# Editing an antibody Fv against a KTSC domain-containing protein

The site on this KTSC domain-containing protein from the PVC group posed a problem of charge and hydration. Its strands, helices and loops presented many lysines, arginines and glutamines, interspersed with a few nonpolar side chains. An antibody covering such a surface displaces water from polar groups and must offer something in return.

Target sequence: MRKNIGWQEKTDDAKYQIRVIFDGGGKLLWRRISKAMERWEPFEPTPEHWQILLEKTKARYVRRQAPYKDLQLIERRAAENPVPPEP

Starting Fv: VH: QVQLVQSGAEVKKPGASVKVSCKASGYTFTSRAMHWVRQAPGQGLEWMGYINPNSGGTSYHQNFKDRVTMTRDTSISTAYMELSRLRSDDTAVYYCARAFSDDVTSTFLDIWGQGTTVTVSS VL: DIVMSQSPSSLSASVGDRVTITCKSSQSVYDERNDQILLAWYQQKPGKSPKLLIYWNDSRDSGVPDRFSGSGSGTDFTLTISSLQPEDFATYYCQQSLDYFTFGQGTKLEIK

Computed backbone of the complex, before any changes:
């Protein structure tokens, strides 16, 4: 099974399980599923999703559960997708 | 509406085999693993195993792996559980139950069949 | 196997009572990879198949009344019925799915 990080997210219309799959070569696959759906489906992450992934990757790194290269990758990718400034 | 409809009650002698069917409707049959759970009279629920109906791959609890075979026929959206070398303590209600996601593991059972009573007596 | 131990094994209660059923796992049922608790609760009435009540520890399935709630963490989990109704007299099972699948032995809730 490929390495992944996931969490739960509630939207107005559903509770989703989020899954980010490390697919090799720095490639990340973003998938989500709700109870009403038949299968995991791809989706486009928002800047907020990148921040959550970064926080979880940092926590795993601090606990020695993720390598530094994963943290570097996610730091780079989150920086490429910044949260917009407040209006 | 999602339904799982199981075959009717069976009476068997010790040493025989039983094959229970579970016909699915209202969803894509190959999108969800099918689990089998049994319940002896007055007892709790005992998980037996699952089949991935897309691949046909199975995983059985060690208590059953030498006697159980789970199969499916995707053309009629039907799962099967066969238990061989029956003994009196196999008397139970046998349920099929669907995984609530396309994960075959780390899931929950959201739709259950009505149950099939199997009685094993001499 | 992860062993799921429920308590009490049975209890008697009256309509309107608050009822608490507990479930203890022999080890954590927390999936760190996905940040989710792989614990569910099922209701089974006599002669009927089980019905999913709660999944992911605290999420009610569709159509489940809000008087049912799930909570807990680590190895200790609780199903609470806030105001017992006549239709709630049943047997309740917890279930883990972190390492294959195991059910608790059940808690039978009877009318007093």

All structures and outcomes here were computed, and none was checked by experiment. Residues were numbered sequentially along each chain, without an antibody numbering scheme, and binder residues were labelled heavy or light. Each round was built on, and compared with, the template, meaning the best design up to that point.

## Round 1

Q to L at light position 36 performed about as well as the template in silico and was not kept. In CDR-L1, glutamine had only grazed target Q8 and Q17, whereas leucine packed against both. The heavy chain gained some packing too, but heavy D102 lost its hold on target W40, so gains and losses may have cancelled.

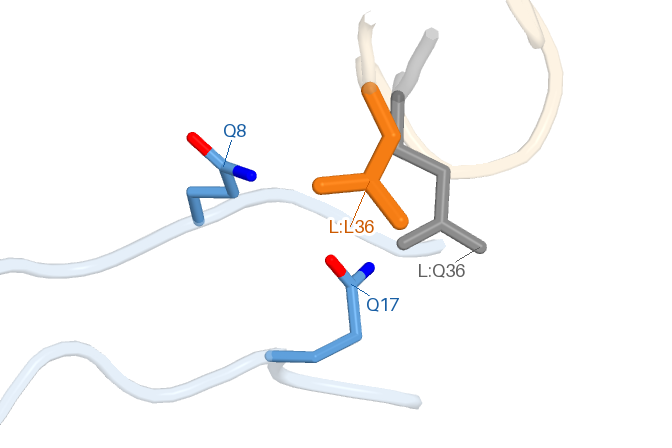
Q to L at light position 36, with the old side chain in gray, the new one in orange, and target Q8 and Q17 in blue. Each close-up shows one of several predicted models, with close polar atoms joined by dashes; the text follows the consensus of the predictions, so the two can differ.

## Round 2

D to G at heavy position 103, together with D to Y at heavy position 110, underperformed severely in silico. These CDR-H3 aspartates had formed salt bridges with target R19 and K35, respectively. The variant could not be placed reliably on the target. Lost charge pairing was a plausible cause, though the round did not separate the edits.

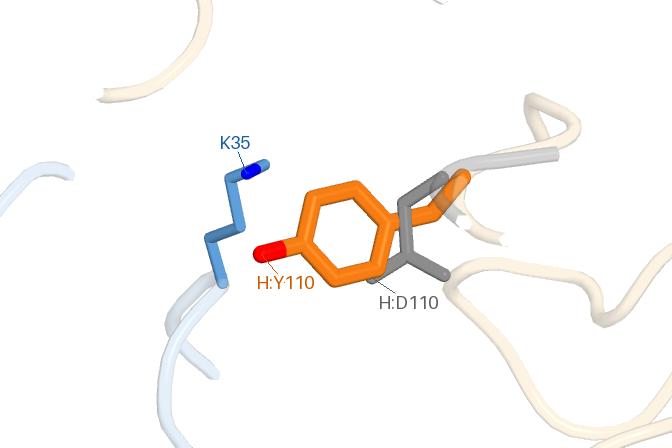
D to Y at heavy position 110, beside target K35.

## Round 3

With D to K at heavy position 103, the design underperformed by a wide margin in silico. Aspartate had paired with target R19 and hydrogen-bonded to target W40, while the lysine variant yielded no dependable binding geometry. A positive charge facing the arginine probably replaced attraction with repulsion, and the template stood.

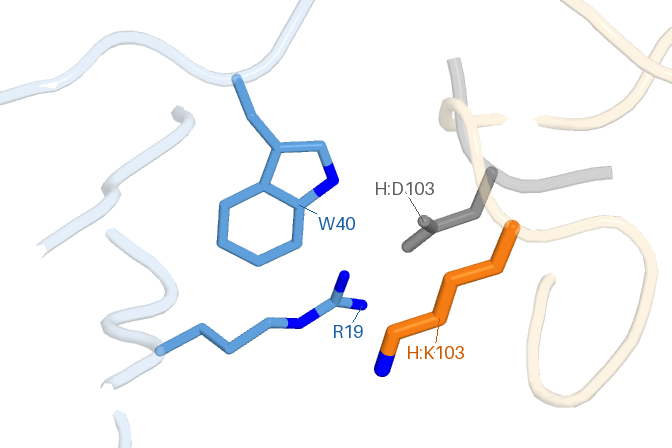
D to K at heavy position 103, with target R19 and W40.

## Round 4

S to Y at heavy position 31 outperformed the template in silico and was carried forward. The CDR-H1 serine had scarcely reached target E38. Tyrosine lay against target loop residues E38 and R39 and hydrogen-bonded to the latter. Its broad ring and polar tip apparently suited these long, charged side chains, outweighing a lost hydrogen bond between light R33 and target N4.

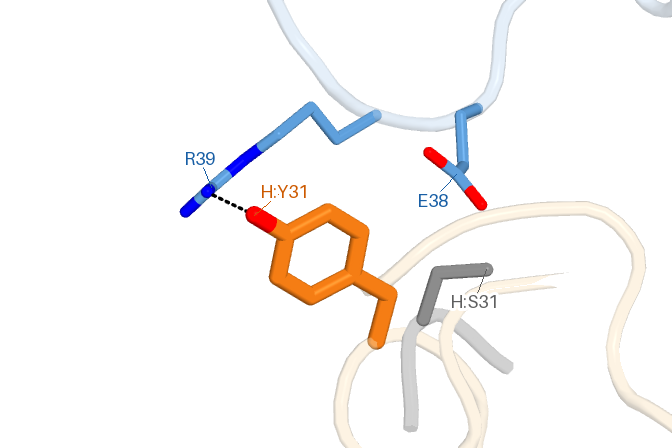
S to Y at heavy position 31, near target E38 and R39.

## Round 5

R to K at light position 33 made little difference in silico, so arginine stayed. Both side chains rested against target N4, and both residues used their backbone to hydrogen-bond with target G6 and R60. One long, flexible cation seemed to serve as well as the other.

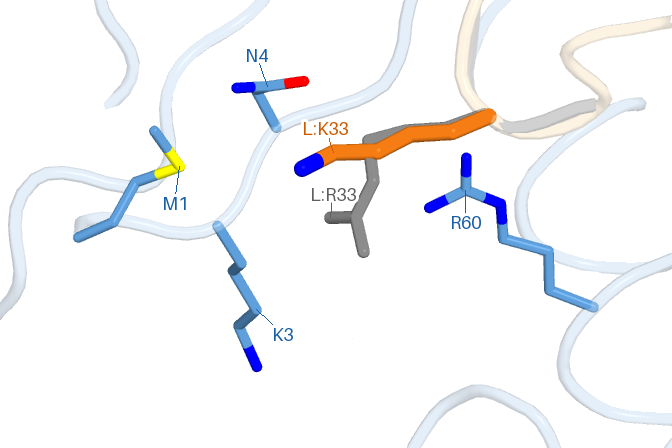
R to K at light position 33, among target M1, K3, N4 and R60.

## Round 6

R to H at light position 33 underperformed in silico and was set aside. The backbone hydrogen bonds to target G6 and R60 survived, but the packing against target N4 disappeared. Histidine, shorter and stiffer, probably lacked the reach shared by arginine and lysine.

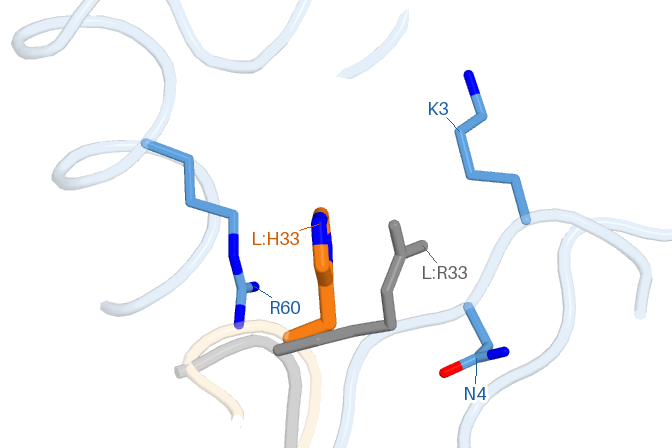
R to H at light position 33, with target K3, N4 and R60.

## Round 7

Combining A to Y at heavy position 33 with Q to V at light position 36 gave a design that outperformed in silico and became the template. Light V36 settled against target Q8, which glutamine had only brushed. Heavy position 33 made no persistent target contact before or after.

Elsewhere, heavy F100 gained packing with target I33, and heavy F108 with target K35, while heavy D102 and D103 lost their hydrogen bonds to target W40. This suggested that CDR-H3 had shifted, but neither edit could be credited alone.

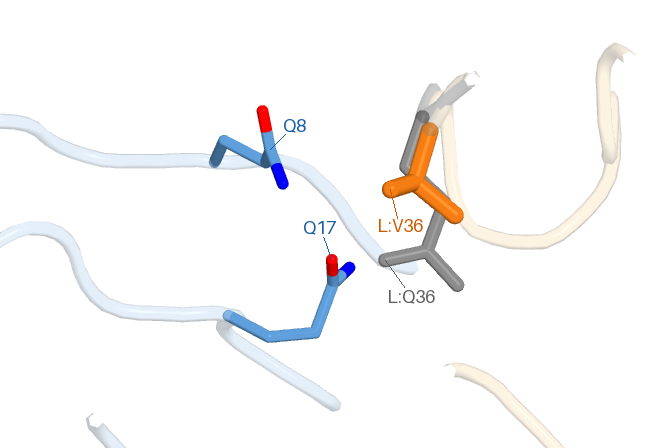
Q to V at light position 36, beside target Q8 and Q17.

## Round 8

N to L at light position 34 came out level with the template in silico and was not adopted. Like asparagine, leucine hydrogen-bonded through its backbone to target W7 and Q17. It also leaned against target R19, to no evident benefit.

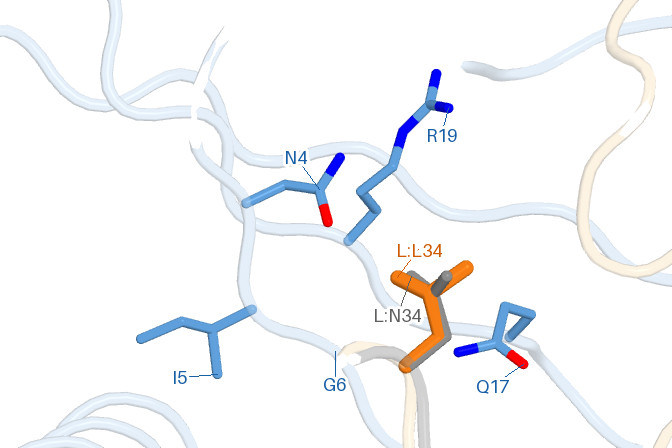
N to L at light position 34, among target N4, I5, G6, Q17 and R19.

## Round 9

After D to W at heavy position 110, the design underperformed sharply in silico. Tryptophan still packed against target K35 but could not reproduce the salt bridge. Contact alone seemed a poor substitute for a countercharge, although the added bulk may also have mattered. Aspartate was retained.

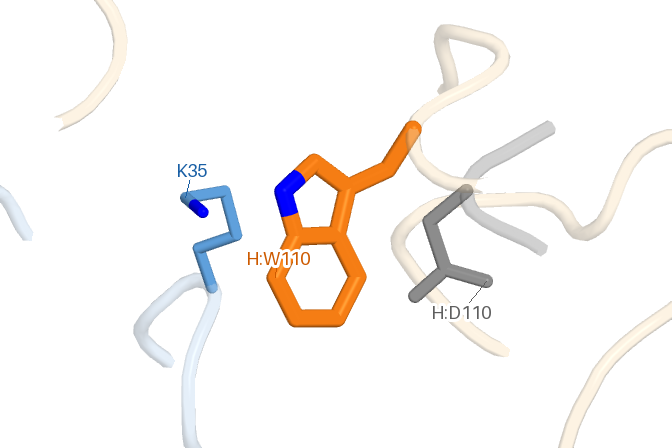
D to W at heavy position 110, next to target K35.

## Round 10

D to E at heavy position 103 roughly matched the template in silico and did not replace it. Glutamate preserved the salt bridge with target R19. The position appeared to tolerate an extra methylene as long as the carboxylate remained.

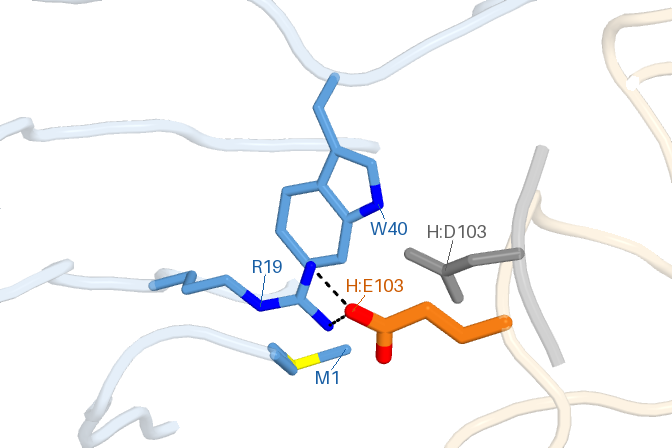
D to E at heavy position 103, with target M1, R19 and W40.

## Round 11

N to G at light position 34 left performance essentially unchanged in silico, and asparagine stayed. Glycine kept the backbone hydrogen bonds to target W7 and Q17, while light D31 gained a salt bridge with target R19. Taken with the leucine variant, this implied that position 34 contributed mainly through its backbone.

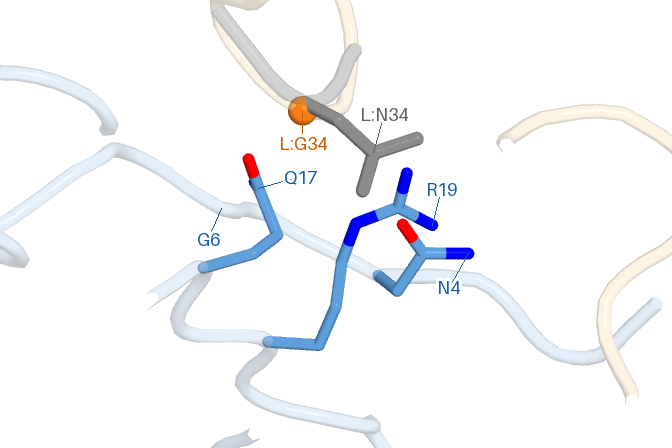
N to G at light position 34, near target N4, G6, Q17 and R19.

## Round 12

The design with S to V at heavy position 106 outperformed in silico and became the template. Serine had made no lasting contact with the target, whereas valine packed against target Q17 and W40. A compact nonpolar branch plausibly filled spare room between CDR-H3 and these residues. Light D35 also gained packing against target K56.

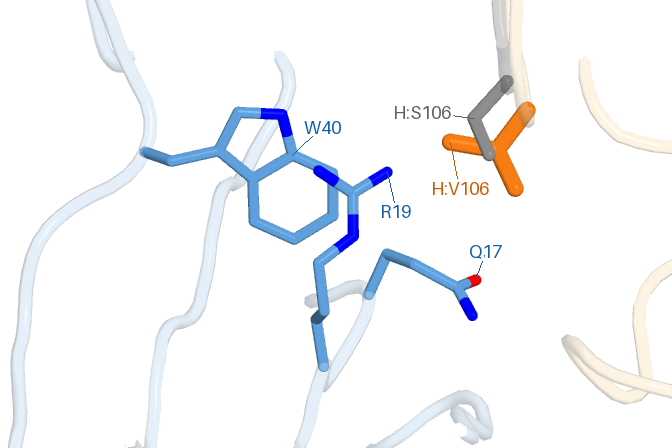
S to V at heavy position 106, beside target Q17, R19 and W40.

## Round 13

D to W at light position 35 underperformed in silico and was dropped. Aspartate had packed against target W7 and K56 and formed a salt bridge with that lysine. Tryptophan spread further, onto target I5, R60 and R63, but gave up the charge pair. Light E32 also lost its salt bridge with target R63, and light N34 its backbone bond to target W7. Wider coverage apparently did not repay these polar losses.

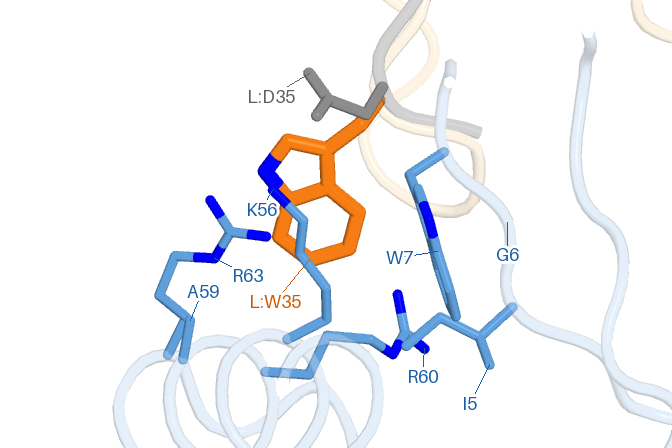
D to W at light position 35, among target I5, W7, K56, R60 and R63.

## Round 14

W to E at light position 56 underperformed heavily in silico, leaving the template unchanged. The CDR-L2 tryptophan had lain across target strand residues Q8, K15 and Q17. Glutamate instead made a salt bridge with target K15 and a hydrogen bond to target Q17, and heavy V106 lost touch with target W40. The ring's broad cover was probably worth more than the new polar bonds, which must compete with water.

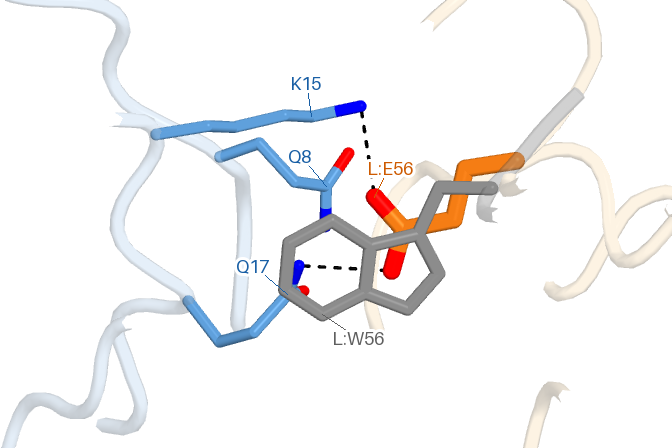
W to E at light position 56, with target Q8, K15 and Q17.

## Round 15

With D to Q at heavy position 103, the variant underperformed in silico and was not kept. Aspartate had touched target M1 and paired with target R19. Neutral glutamine rested on target W40 instead, while heavy V106 lost that contact. Alongside the glutamate and lysine variants, this pointed to negative charge as the feature that mattered.

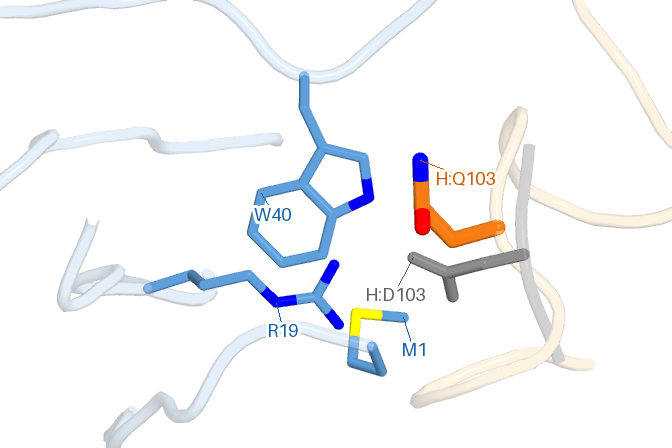
D to Q at heavy position 103, near target M1, R19 and W40.

## Round 16

F to E at heavy position 100 and D to S at heavy position 102 together underperformed greatly in silico, and neither was retained. Phenylalanine had covered target I33, S34 and K35, but glutamate reached only the lysine. Heavy position 102 lost its faint contact with target W40, and heavy T105 and V106 also came away from the target. Losing the ring may have loosened CDR-H3, though the edits were not tested separately.

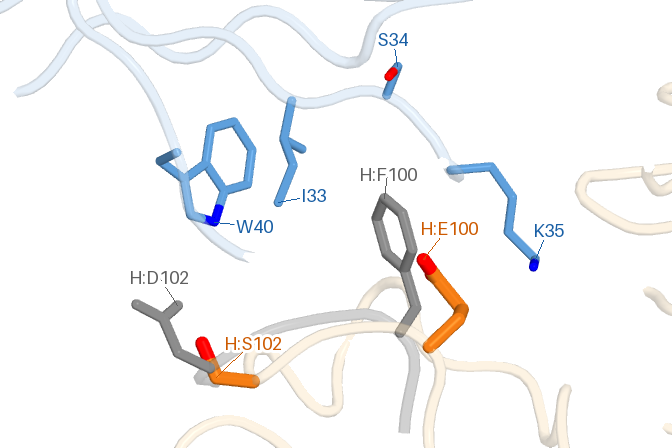
F to E at heavy position 100 and D to S at heavy position 102, with target I33, S34, K35 and W40.

## Round 17

Pairing W to E at light position 56 with S to D at light position 59 produced a design that underperformed severely in silico and was discarded. Light D59 formed salt bridges with target K10 and K15, where serine had hydrogen-bonded to the latter. Light E56 again traded aromatic packing for polar bonds. Since that edit had been very costly alone, the added charge pairing seemed unable to compensate for the missing ring.

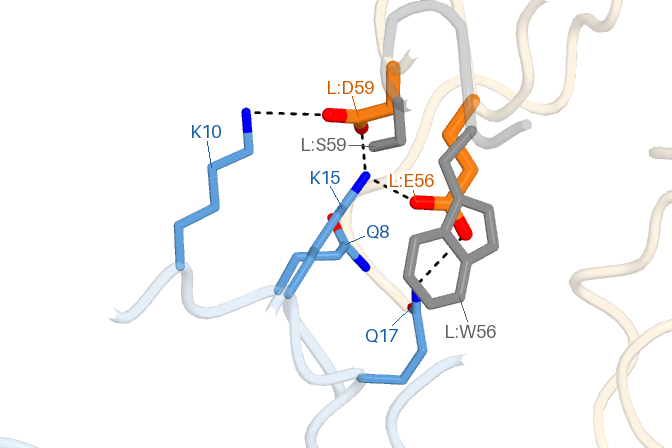
W to E at light position 56 and S to D at light position 59, with target Q8, K10, K15 and Q17.

## Round 18

V to W at heavy position 106 underperformed in silico, so valine stayed. Tryptophan packed against the same target residues, Q17 and W40, while neighbouring heavy T105 lost its hydrogen bond to target R19. The large ring may have crowded a space that valine already filled adequately.

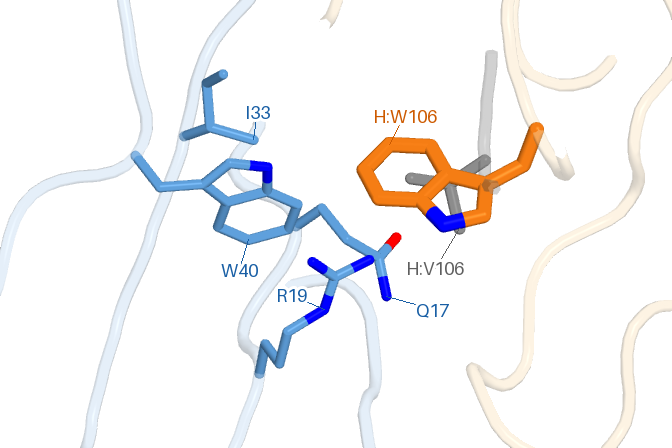
V to W at heavy position 106, among target Q17, R19, I33 and W40.

## The resulting design

The best design was the template from round 12, which far outperformed the starting Fv in silico and had a confidently predicted interface. It carried S to Y at heavy position 31, A to Y at heavy position 33, S to V at heavy position 106 and Q to V at light position 36.

Final Fv: VH: QVQLVQSGAEVKKPGASVKVSCKASGYTFTYRYMHWVRQAPGQGLEWMGYINPNSGGTSYHQNFKDRVTMTRDTSISTAYMELSRLRSDDTAVYYCARAFSDDVTVTFLDIWGQGTTVTVSS VL: DIVMSQSPSSLSASVGDRVTITCKSSQSVYDERNDVILLAWYQQKPGKSPKLLIYWNDSRDSGVPDRFSGSGSGTDFTLTISSLQPEDFATYYCQQSLDYFTFGQGTKLEIK

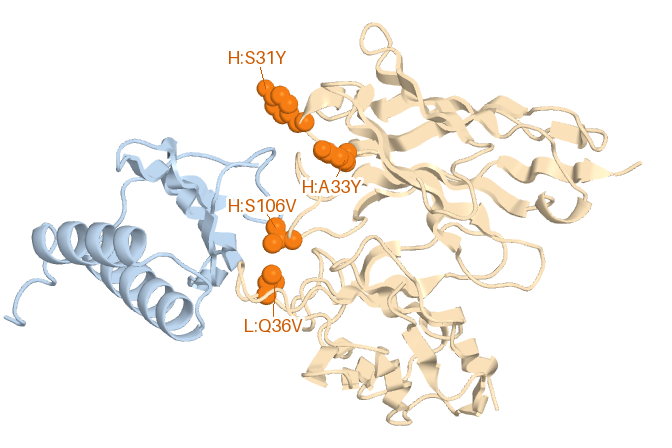
The whole final complex, with the target in pale blue, the binder in pale orange and side chains that differ from the start as orange spheres.

## What this target wanted from a binder

The predictions favored carboxylates facing particular target cations: D or E at heavy position 103 for R19, D at heavy position 110 for K35, and D at light position 35 for K56. They also favored aromatic cover over long polar side chains, with light W56 across target Q8, K15 and Q17, and heavy Y31 on target E38 and R39. Heavy position 106 did best with compact, nonpolar valine. Heavy F100, heavy Y33 and light V36 belonged to the favored design, but their support came only from paired edits.

In CDR-L1, light position 33 did better with a long R or K than with H, while light position 34 accepted N, L or G with its backbone bonds intact. The changes to avoid, by these predictions, were neutralizing or reversing the paired acids, putting tryptophan where a smaller residue already fitted, and exchanging the ring of light W56 for an acid, even beside a target lysine.